User: The target is an apple domain-containing protein from Bursaphelenchus.
Target sequence: MFVMCAPSTSTVEEVPSSEESTNYTSENASKTNTLQRSRISTSALDFSTLLRLPRYLQTAMIFCLLITTTVSRSAVTAKCYFFGPGTTISGSDYRREYGITRKECAESCKHDVCCMGFEFVEGQCTLKSKSLNGTITPLPNAFFGLCLDFDDEDRDRFWDHELGGKLLSSKPDISKESCIEFCGYQEDAIIYSWKTHDELDPEGQGHCECLSVLHSIRLSFGSTSGFLV
Starting minibinder sequence: MLKEELKEAKRLLESGDFSDYEPLDEEVTIKKVASLFRKNGNMPFRDDDKGILFDGDKLYLFDDRDKVVVYRRKRR
The structures and outcomes discussed here are all computed, and no experiment has tested them. In the first round, the mutation is Gly41Met, in a binder loop. How does it fare?

Expert: Gly41Met is predicted to weaken binding, so the starting design remains the best design so far. Gly41 pairs backbone to backbone with the target's Leu214. With methionine there, the model no longer settles on a reliable placement, so no new contacts can be read. Glycine has no side chain, and the added bulk may be hard to fit beside the target.

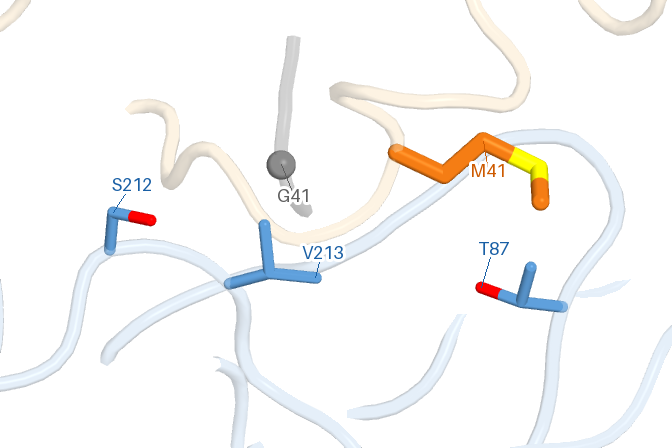
Gly41Met laid onto the earlier design's pose, with the old residue in gray, the new side chain in orange and the target's Thr87, Ser212 and Val213 in blue. In every panel, a dashed line is a polar contact in that particular model; only those that persist from model to model count as bonds in the text.

User: The next round tries Lys50Ile, in another binder loop. What does losing that charge do?

Expert: Predicted affinity is lower, and Lys50 stays. Both the lysine and the isoleucine make only slight contact with the target's Arg102, so position 50 itself explains little. The visible loss is nearby, where the binder's Asp48 no longer packs against the target's Phe82. Why the swap should cause that is not clear from the contacts.

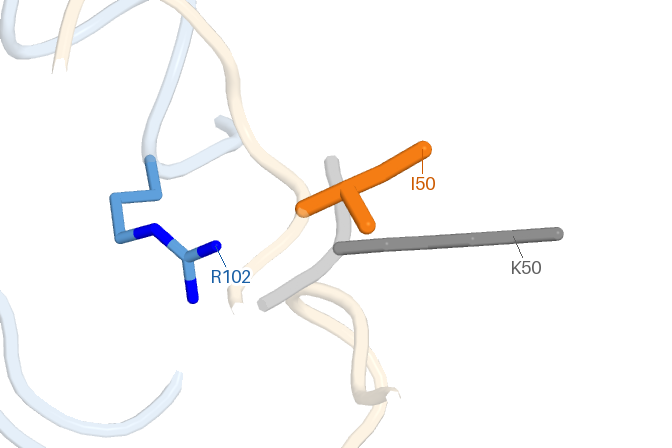
Lys50Ile beside the target's Arg102.

User: Now Asn42Phe, next to Gly41 in the same loop. Does an aromatic ring do better than the amide?

Expert: It underperforms in silico, so asparagine is kept. Asn42 packs on the target's Ile136, and its side chain hydrogen-bonds to the backbone of the target's Leu214. Phenylalanine has no confidently modelled position here. One likely factor is that its side chain cannot form hydrogen bonds, so it could not replace the one asparagine makes.

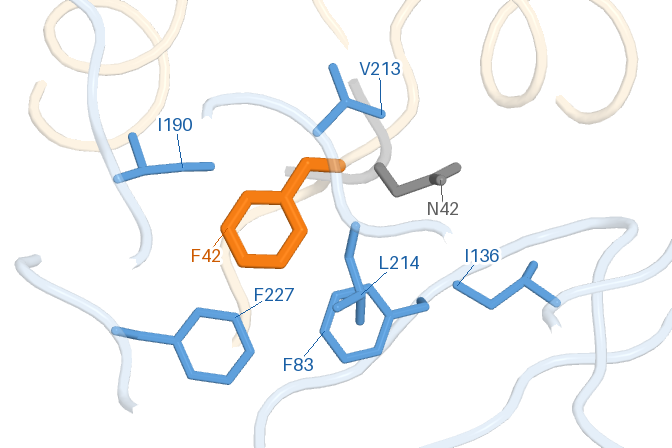
Asn42Phe near the target's Phe83, Ile136, Ile190, Val213, Leu214 and Phe227.

User: Asp48Pro comes next. Asp48 is in a loop close to the target's Arg102 and Lys103, so the mutation removes a negative charge near two positive ones. What is the result?

Expert: The modelled interface improves, and Pro48 is carried forward. The local contacts are the same before and after: packing on the target's Phe82 and Lys103, and a hydrogen bond from the binder's own backbone to Arg102. Elsewhere, the binder's Arg46 gains a side-chain hydrogen bond to the backbone of the target's Val229. Charge would not have suggested this gain. Proline's stiffness may help hold the loop in shape, though the contacts cannot confirm it.

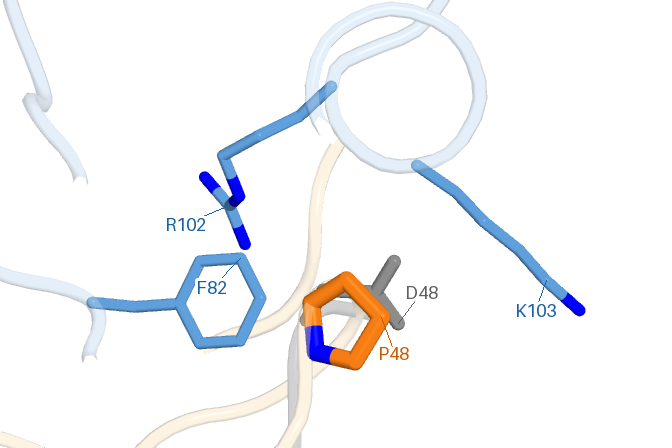
Asp48Pro against the target's Phe82, Arg102 and Lys103.

User: With Pro48 in place, the next mutation is Asp64Glu, which lengthens an acidic loop side chain. Does the extra reach matter?

Expert: Predicted affinity is essentially unchanged, so Asp64 stays. Either residue only grazes the target's Arg102, and both carry the same negative charge, which may be why so little changes. Some contacts do disappear elsewhere: Leu2 with the target's Ile190, Gly41 with Leu214, and the Arg46 hydrogen bond to Val229. Evidently, these losses do not add up to a clear predicted penalty.

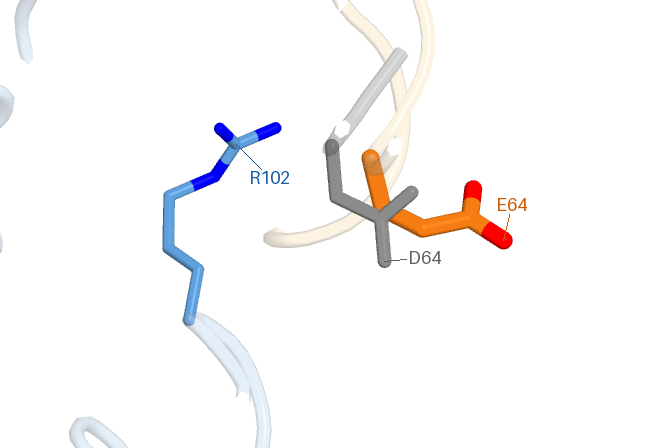
Asp64Glu beside the target's Arg102.

User: What about Lys3Arg, in the binder's first helix?

Expert: This one is also computed to be neutral, and Lys3 remains. Its side chain hydrogen-bonds to the backbone of the target's Gly184, Gln186 and Ala189, and arginine keeps all three bonds. The packing on the target's Glu187 is lost, as is Leu2's contact with Ile190. Both side chains are long and positively charged, which plausibly makes them interchangeable here.

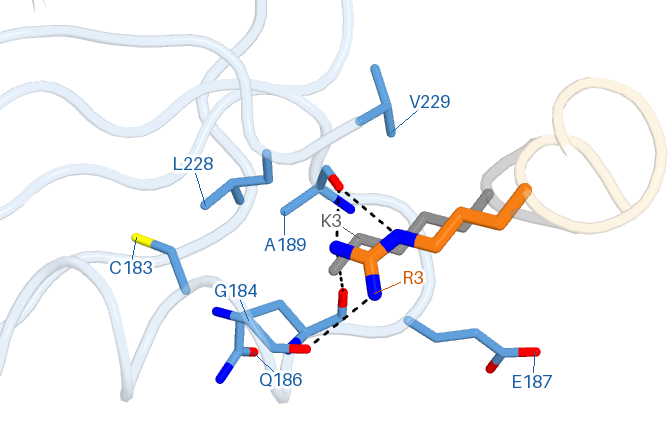
Lys3Arg near the target's Cys183, Gly184, Gln186, Glu187, Ala189, Leu228 and Val229.

User: Next is Phe45Glu, in the loop that runs along the target's Phe82. Can a charged residue work there?

Expert: Not according to the model: predicted affinity is much lower, and Phe45 is retained. Phe45 pairs backbone to backbone with the target's Phe82 and also packs on its side chain. The glutamate variant has no dependable pose. A negative charge is probably a poor match for such an aromatic surface.

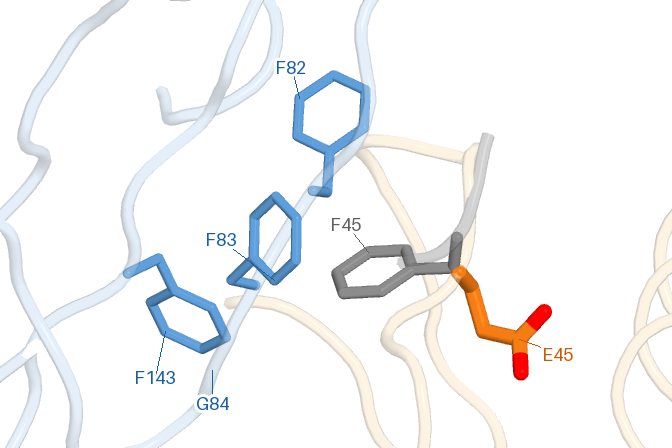
Phe45Glu facing the target's Phe82, Phe83, Gly84 and Phe143.

User: The next round makes two mutations together, Ala34Trp in the second helix and Pro48Thr in the loop. How does the pair do?

Expert: The pair is computed to be strongly unfavorable, and neither change is kept. Ala34 packs on the target's Pro85, while Pro48 touches Phe82 and Lys103 and bonds through its backbone to Arg102. Neither new residue is placed with confidence. Tryptophan is far larger than alanine and may not fit against Pro85, but the round cannot divide the blame between the two mutations.

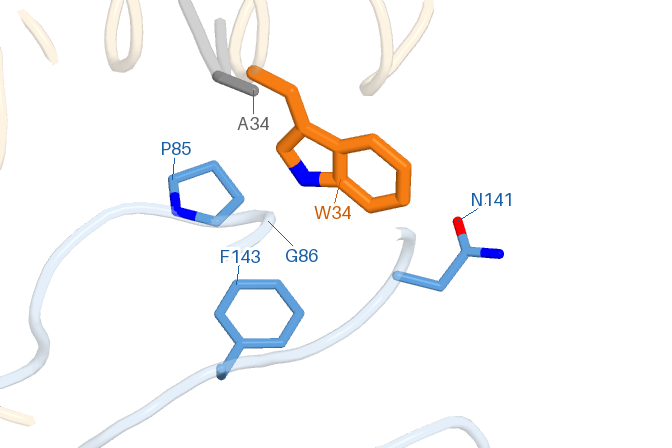
Ala34Trp near the target's Pro85, Gly86, Asn141 and Phe143.

User: Now Pro44Leu, a swap of one nonpolar loop residue for another. Is it tolerated?

Expert: It is predicted to weaken binding, so Pro44 stays. Proline packs on the target's Tyr81, Phe83 and Phe227. Leucine only skims Tyr81, Phe82 and Phe83, and loses Phe227. Gly41's backbone pairing with Leu214 goes too, although the binder's Asp64 now packs on Arg102. Being nonpolar is apparently not enough here; proline's compact shape may suit the site better.

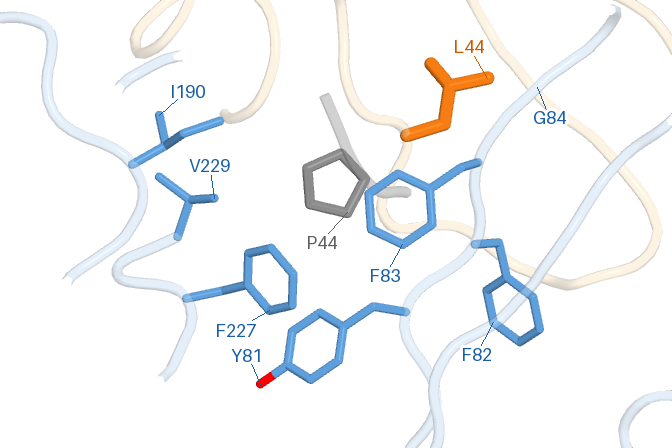
Pro44Leu among the target's Tyr81, Phe82, Phe83, Gly84, Ile190, Phe227 and Val229.

User: Another pair follows: Arg46Phe and Asp63Glu, both in loops. What happens?

Expert: The modelled interface deteriorates badly, and both original residues are kept. Arg46 sits uncomfortably close to the target's Lys79, which is also positive. Yet it packs on and hydrogen-bonds to Tyr81, forms a salt bridge with Asp156 and bonds to the backbone of Val229. Phenylalanine can make neither the salt bridge nor the hydrogen bonds, a plausible source of trouble. Asp63 only brushes Arg102. Still, the mutations were tested together, and neither new residue has a trustworthy placement.

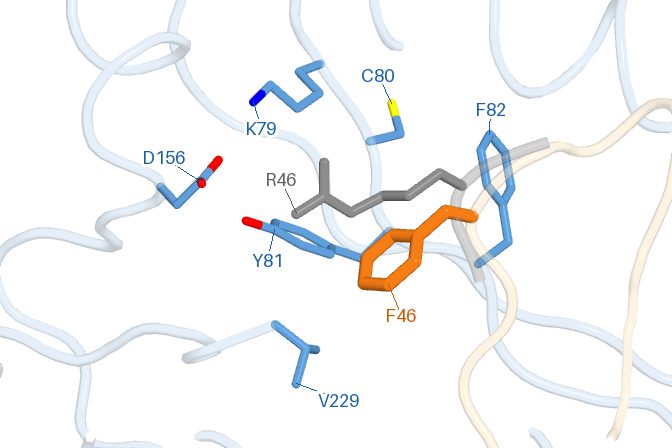
Arg46Phe laid onto the earlier design's pose, near the target's Lys79, Cys80, Tyr81, Phe82, Asp156 and Val229.

User: The next round combines four mutations: Leu6Val in the first helix, Val33Ile in the second, and Gly41Lys and Phe45Leu in loops. Do they work together?

Expert: No, the set falls far short of the best design so far in silico, and none of it is carried forward. Before the change, Leu6 packs on the target's Val229, Val33 on Pro85 and Phe45 on Phe82, while Gly41 pairs with the backbone of Leu214. Afterwards, none of the four has a reliable pose. Lysine adds bulk and charge where glycine had no side chain, which may contribute, but no single mutation can be held responsible.

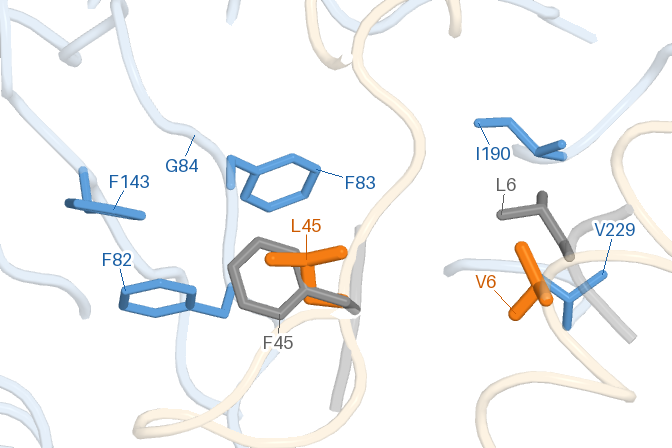
Phe45Leu and Leu6Val near the target's Phe82, Phe83, Gly84, Phe143, Ile190 and Val229.

User: Four more arrive together: Lys3Arg again, Leu6Phe, Phe37Ser in the second helix and Phe45Ser. Two aromatic residues leave and one is added. What is the outcome?

Expert: Predicted affinity is higher, and all four are carried forward. Arg3 keeps its bonds to the target's backbone, adds one at Cys183, and packs on Gly184 and Val229. Phe6 still packs on Val229. Ser37 gives up Phe83, Gly84 and Thr87 for a faint touch on Pro85, and Ser45 keeps only the backbone pairing with Phe82.

Around them, Asn42 packs on Phe83, Pro44 reaches Ile190, and Asp49's backbone bonds to Arg102. Contacts from Leu2, Gly41 and Asn42 to Ile190 and Leu214 are lost. The added contacts may outweigh the losses, but the credit belongs to the set.

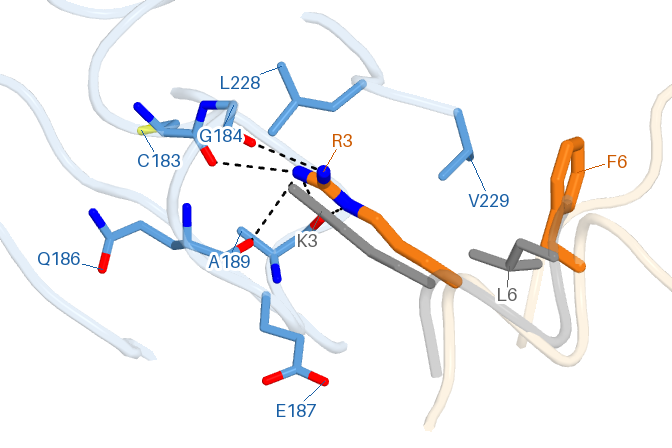
Lys3Arg and Leu6Phe near the target's Cys183, Gly184, Gln186, Glu187, Ala189, Leu228 and Val229.

User: Building on that design, the next four are Arg3His, Met43Lys, Phe62Gln and Asp63Phe. How do they fare?

Expert: Together they are predicted to weaken binding severely, so all four are rejected. Arg3 holds several backbone groups of the target, Met43 packs on Ile190, Phe62 packs on Pro85 and Phe143, and Asp63 barely meets Phe143. None of the replacements is confidently placed. Histidine is shorter than arginine, and glutamine is polar where phenylalanine met nonpolar neighbors. Either could hurt, but the round does not separate them.

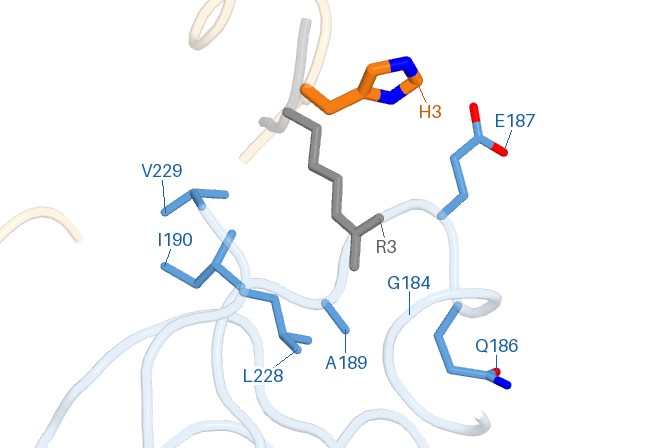
Arg3His laid onto the earlier design's pose, near the target's Gly184, Gln186, Glu187, Ala189, Ile190, Leu228 and Val229.

User: Position 44 returns with Pro44Tyr. Does a large aromatic residue succeed there?

Expert: It is computed to be unfavorable, and Pro44 stays again. This is surprising, because tyrosine gains plenty: packing on the target's Phe82, Phe83, Gly84 and Phe143, backbone pairing with Phe82 and a hydrogen bond to Arg102. Met43 also picks up Tyr81, Phe83 and Phe227. What disappears is proline's packing on Tyr81 and Ile190. The contacts do not account for the lower prediction, a reminder that more contacts need not mean a better design.

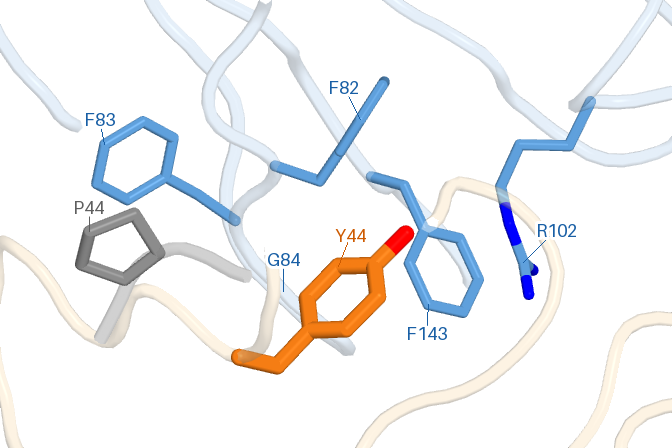
Pro44Tyr, with the old binder laid onto the new pose, near the target's Phe82, Phe83, Gly84, Arg102 and Phe143.

User: Next door is Met43Gln, which replaces a nonpolar loop side chain with a polar one. Which way does it go?

Expert: It is predicted to strengthen binding, and Gln43 is carried forward. Methionine packs on the target's Ile190; glutamine instead hydrogen-bonds to the backbone of Ser212. Leu2 gains packing on Asp188, while Arg46 loses its hydrogen bond to Tyr81 and its salt bridge with Asp156. A neutral polar side chain probably suits this spot because it can bond to exposed backbone.

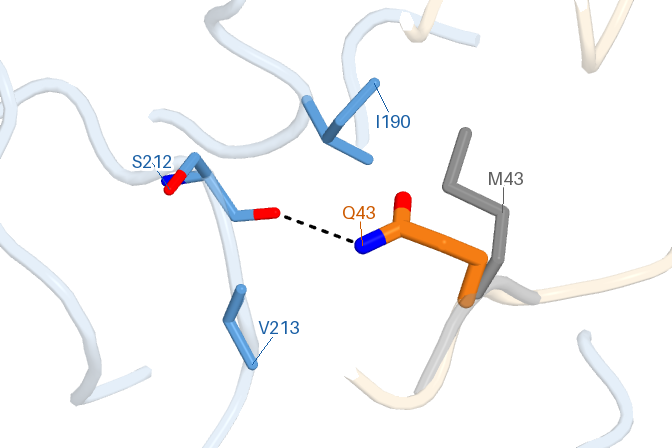
Met43Gln near the target's Ile190, Ser212 and Val213.

User: The next round pairs Arg3Lys with Pro48Asp, returning both positions to their starting residues. Does the design tolerate that?

Expert: It underperforms in silico, so Arg3 and Pro48 remain. Lys3 keeps the backbone bonds but trades packing on the target's Gly184 for Glu187. Asp48 keeps its packing on Phe82 and Lys103 but loses the backbone bond to Arg102, and it lies near the target's Glu107, where like charges may repel. Asp64 gains contacts with Arg102, while Leu2 and Gln43 lose their hydrogen bonds to Asp188 and Ser212. The shares of the two mutations cannot be separated.

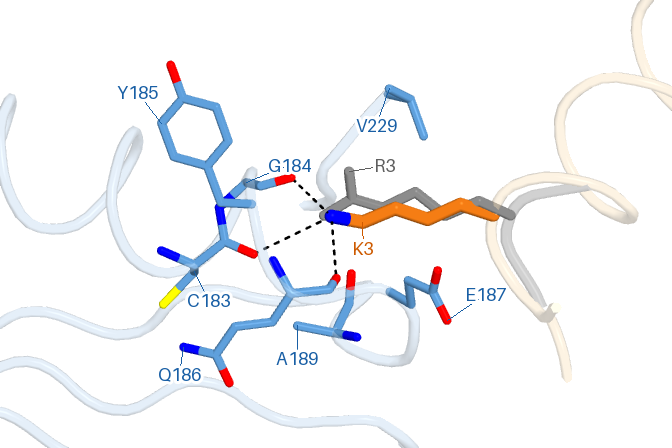
Arg3Lys near the target's Cys183, Gly184, Tyr185, Gln186, Glu187, Ala189 and Val229.

User: Now Arg38Ala, in the second helix, together with Asp49Glu, in the loop by the target's Arg102. What do the predictions say?

Expert: The pair outperforms the best design so far in silico, and both mutations are carried forward. Arg38 barely reaches the target's Gly86, and Ala38 has no steady contact, so little is lost there. Glu49 keeps the backbone bond to Arg102 and adds packing on Lys103, while Asp64 forms a salt bridge with Arg102. Negative side chains plausibly suit this positive patch, though the gain belongs to the pair.

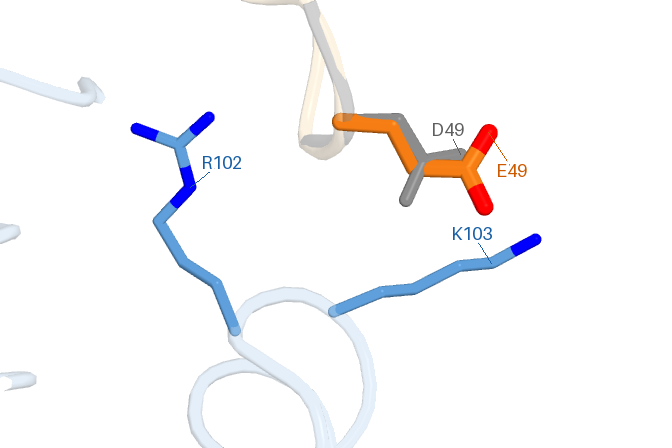
Asp49Glu near the target's Arg102 and Lys103.

User: Where does that leave the design, and what does this target want from a binder?

Expert: The design from that last round is the overall best, with a predicted affinity far higher than the starting design's.
Final sequence: MLREEFKEAKRLLESGDFSDYEPLDEEVTIKKVASLSAKNGNQPSRDPEKGILFDGDKLYLFDDRDKVVVYRRKRR

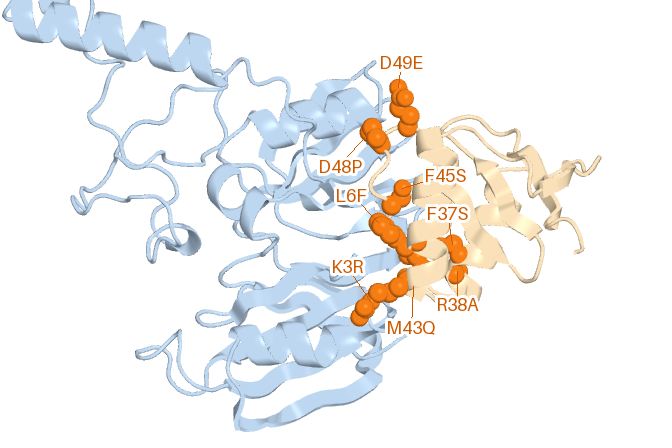
The whole final complex, with the target in pale blue, the binder in pale orange and the side chains that differ from the start as orange spheres.

The predictions favor a long, positive side chain at position 3, where it can bond to the target's backbone from Cys183 to Ala189. Lysine and arginine score alike when swapped alone; arginine is in the best design. Nonpolar residues suit position 6, facing Val229, and positions 30, 33, 34 and 62, around Pro85. The evidence at 6, 33, 34 and 62 comes only from combined mutations, and position 30 was never varied.

In the central loop, the clearest lesson is to keep Pro44 against Tyr81, Phe83, Ile190 and Phe227, since leucine and tyrosine each do worse alone. Asn42 is preferred over phenylalanine, glycine over methionine at 41, and glutamine over methionine at 43. Position 45 should avoid glutamate; serine is accepted there as part of a successful set, so the backbone pairing with Phe82 may matter more than a large side chain.

Near Arg102 and Lys103, Pro48 is favored over aspartate, while acidic residues at 49 and 64 look well matched to the positive charge. Arg46 is worth keeping, though its replacement was tested only alongside another mutation. Above all, avoid putting charge against the Phe82 surface or bulk at Gly41, and do not judge a design by its number of contacts alone.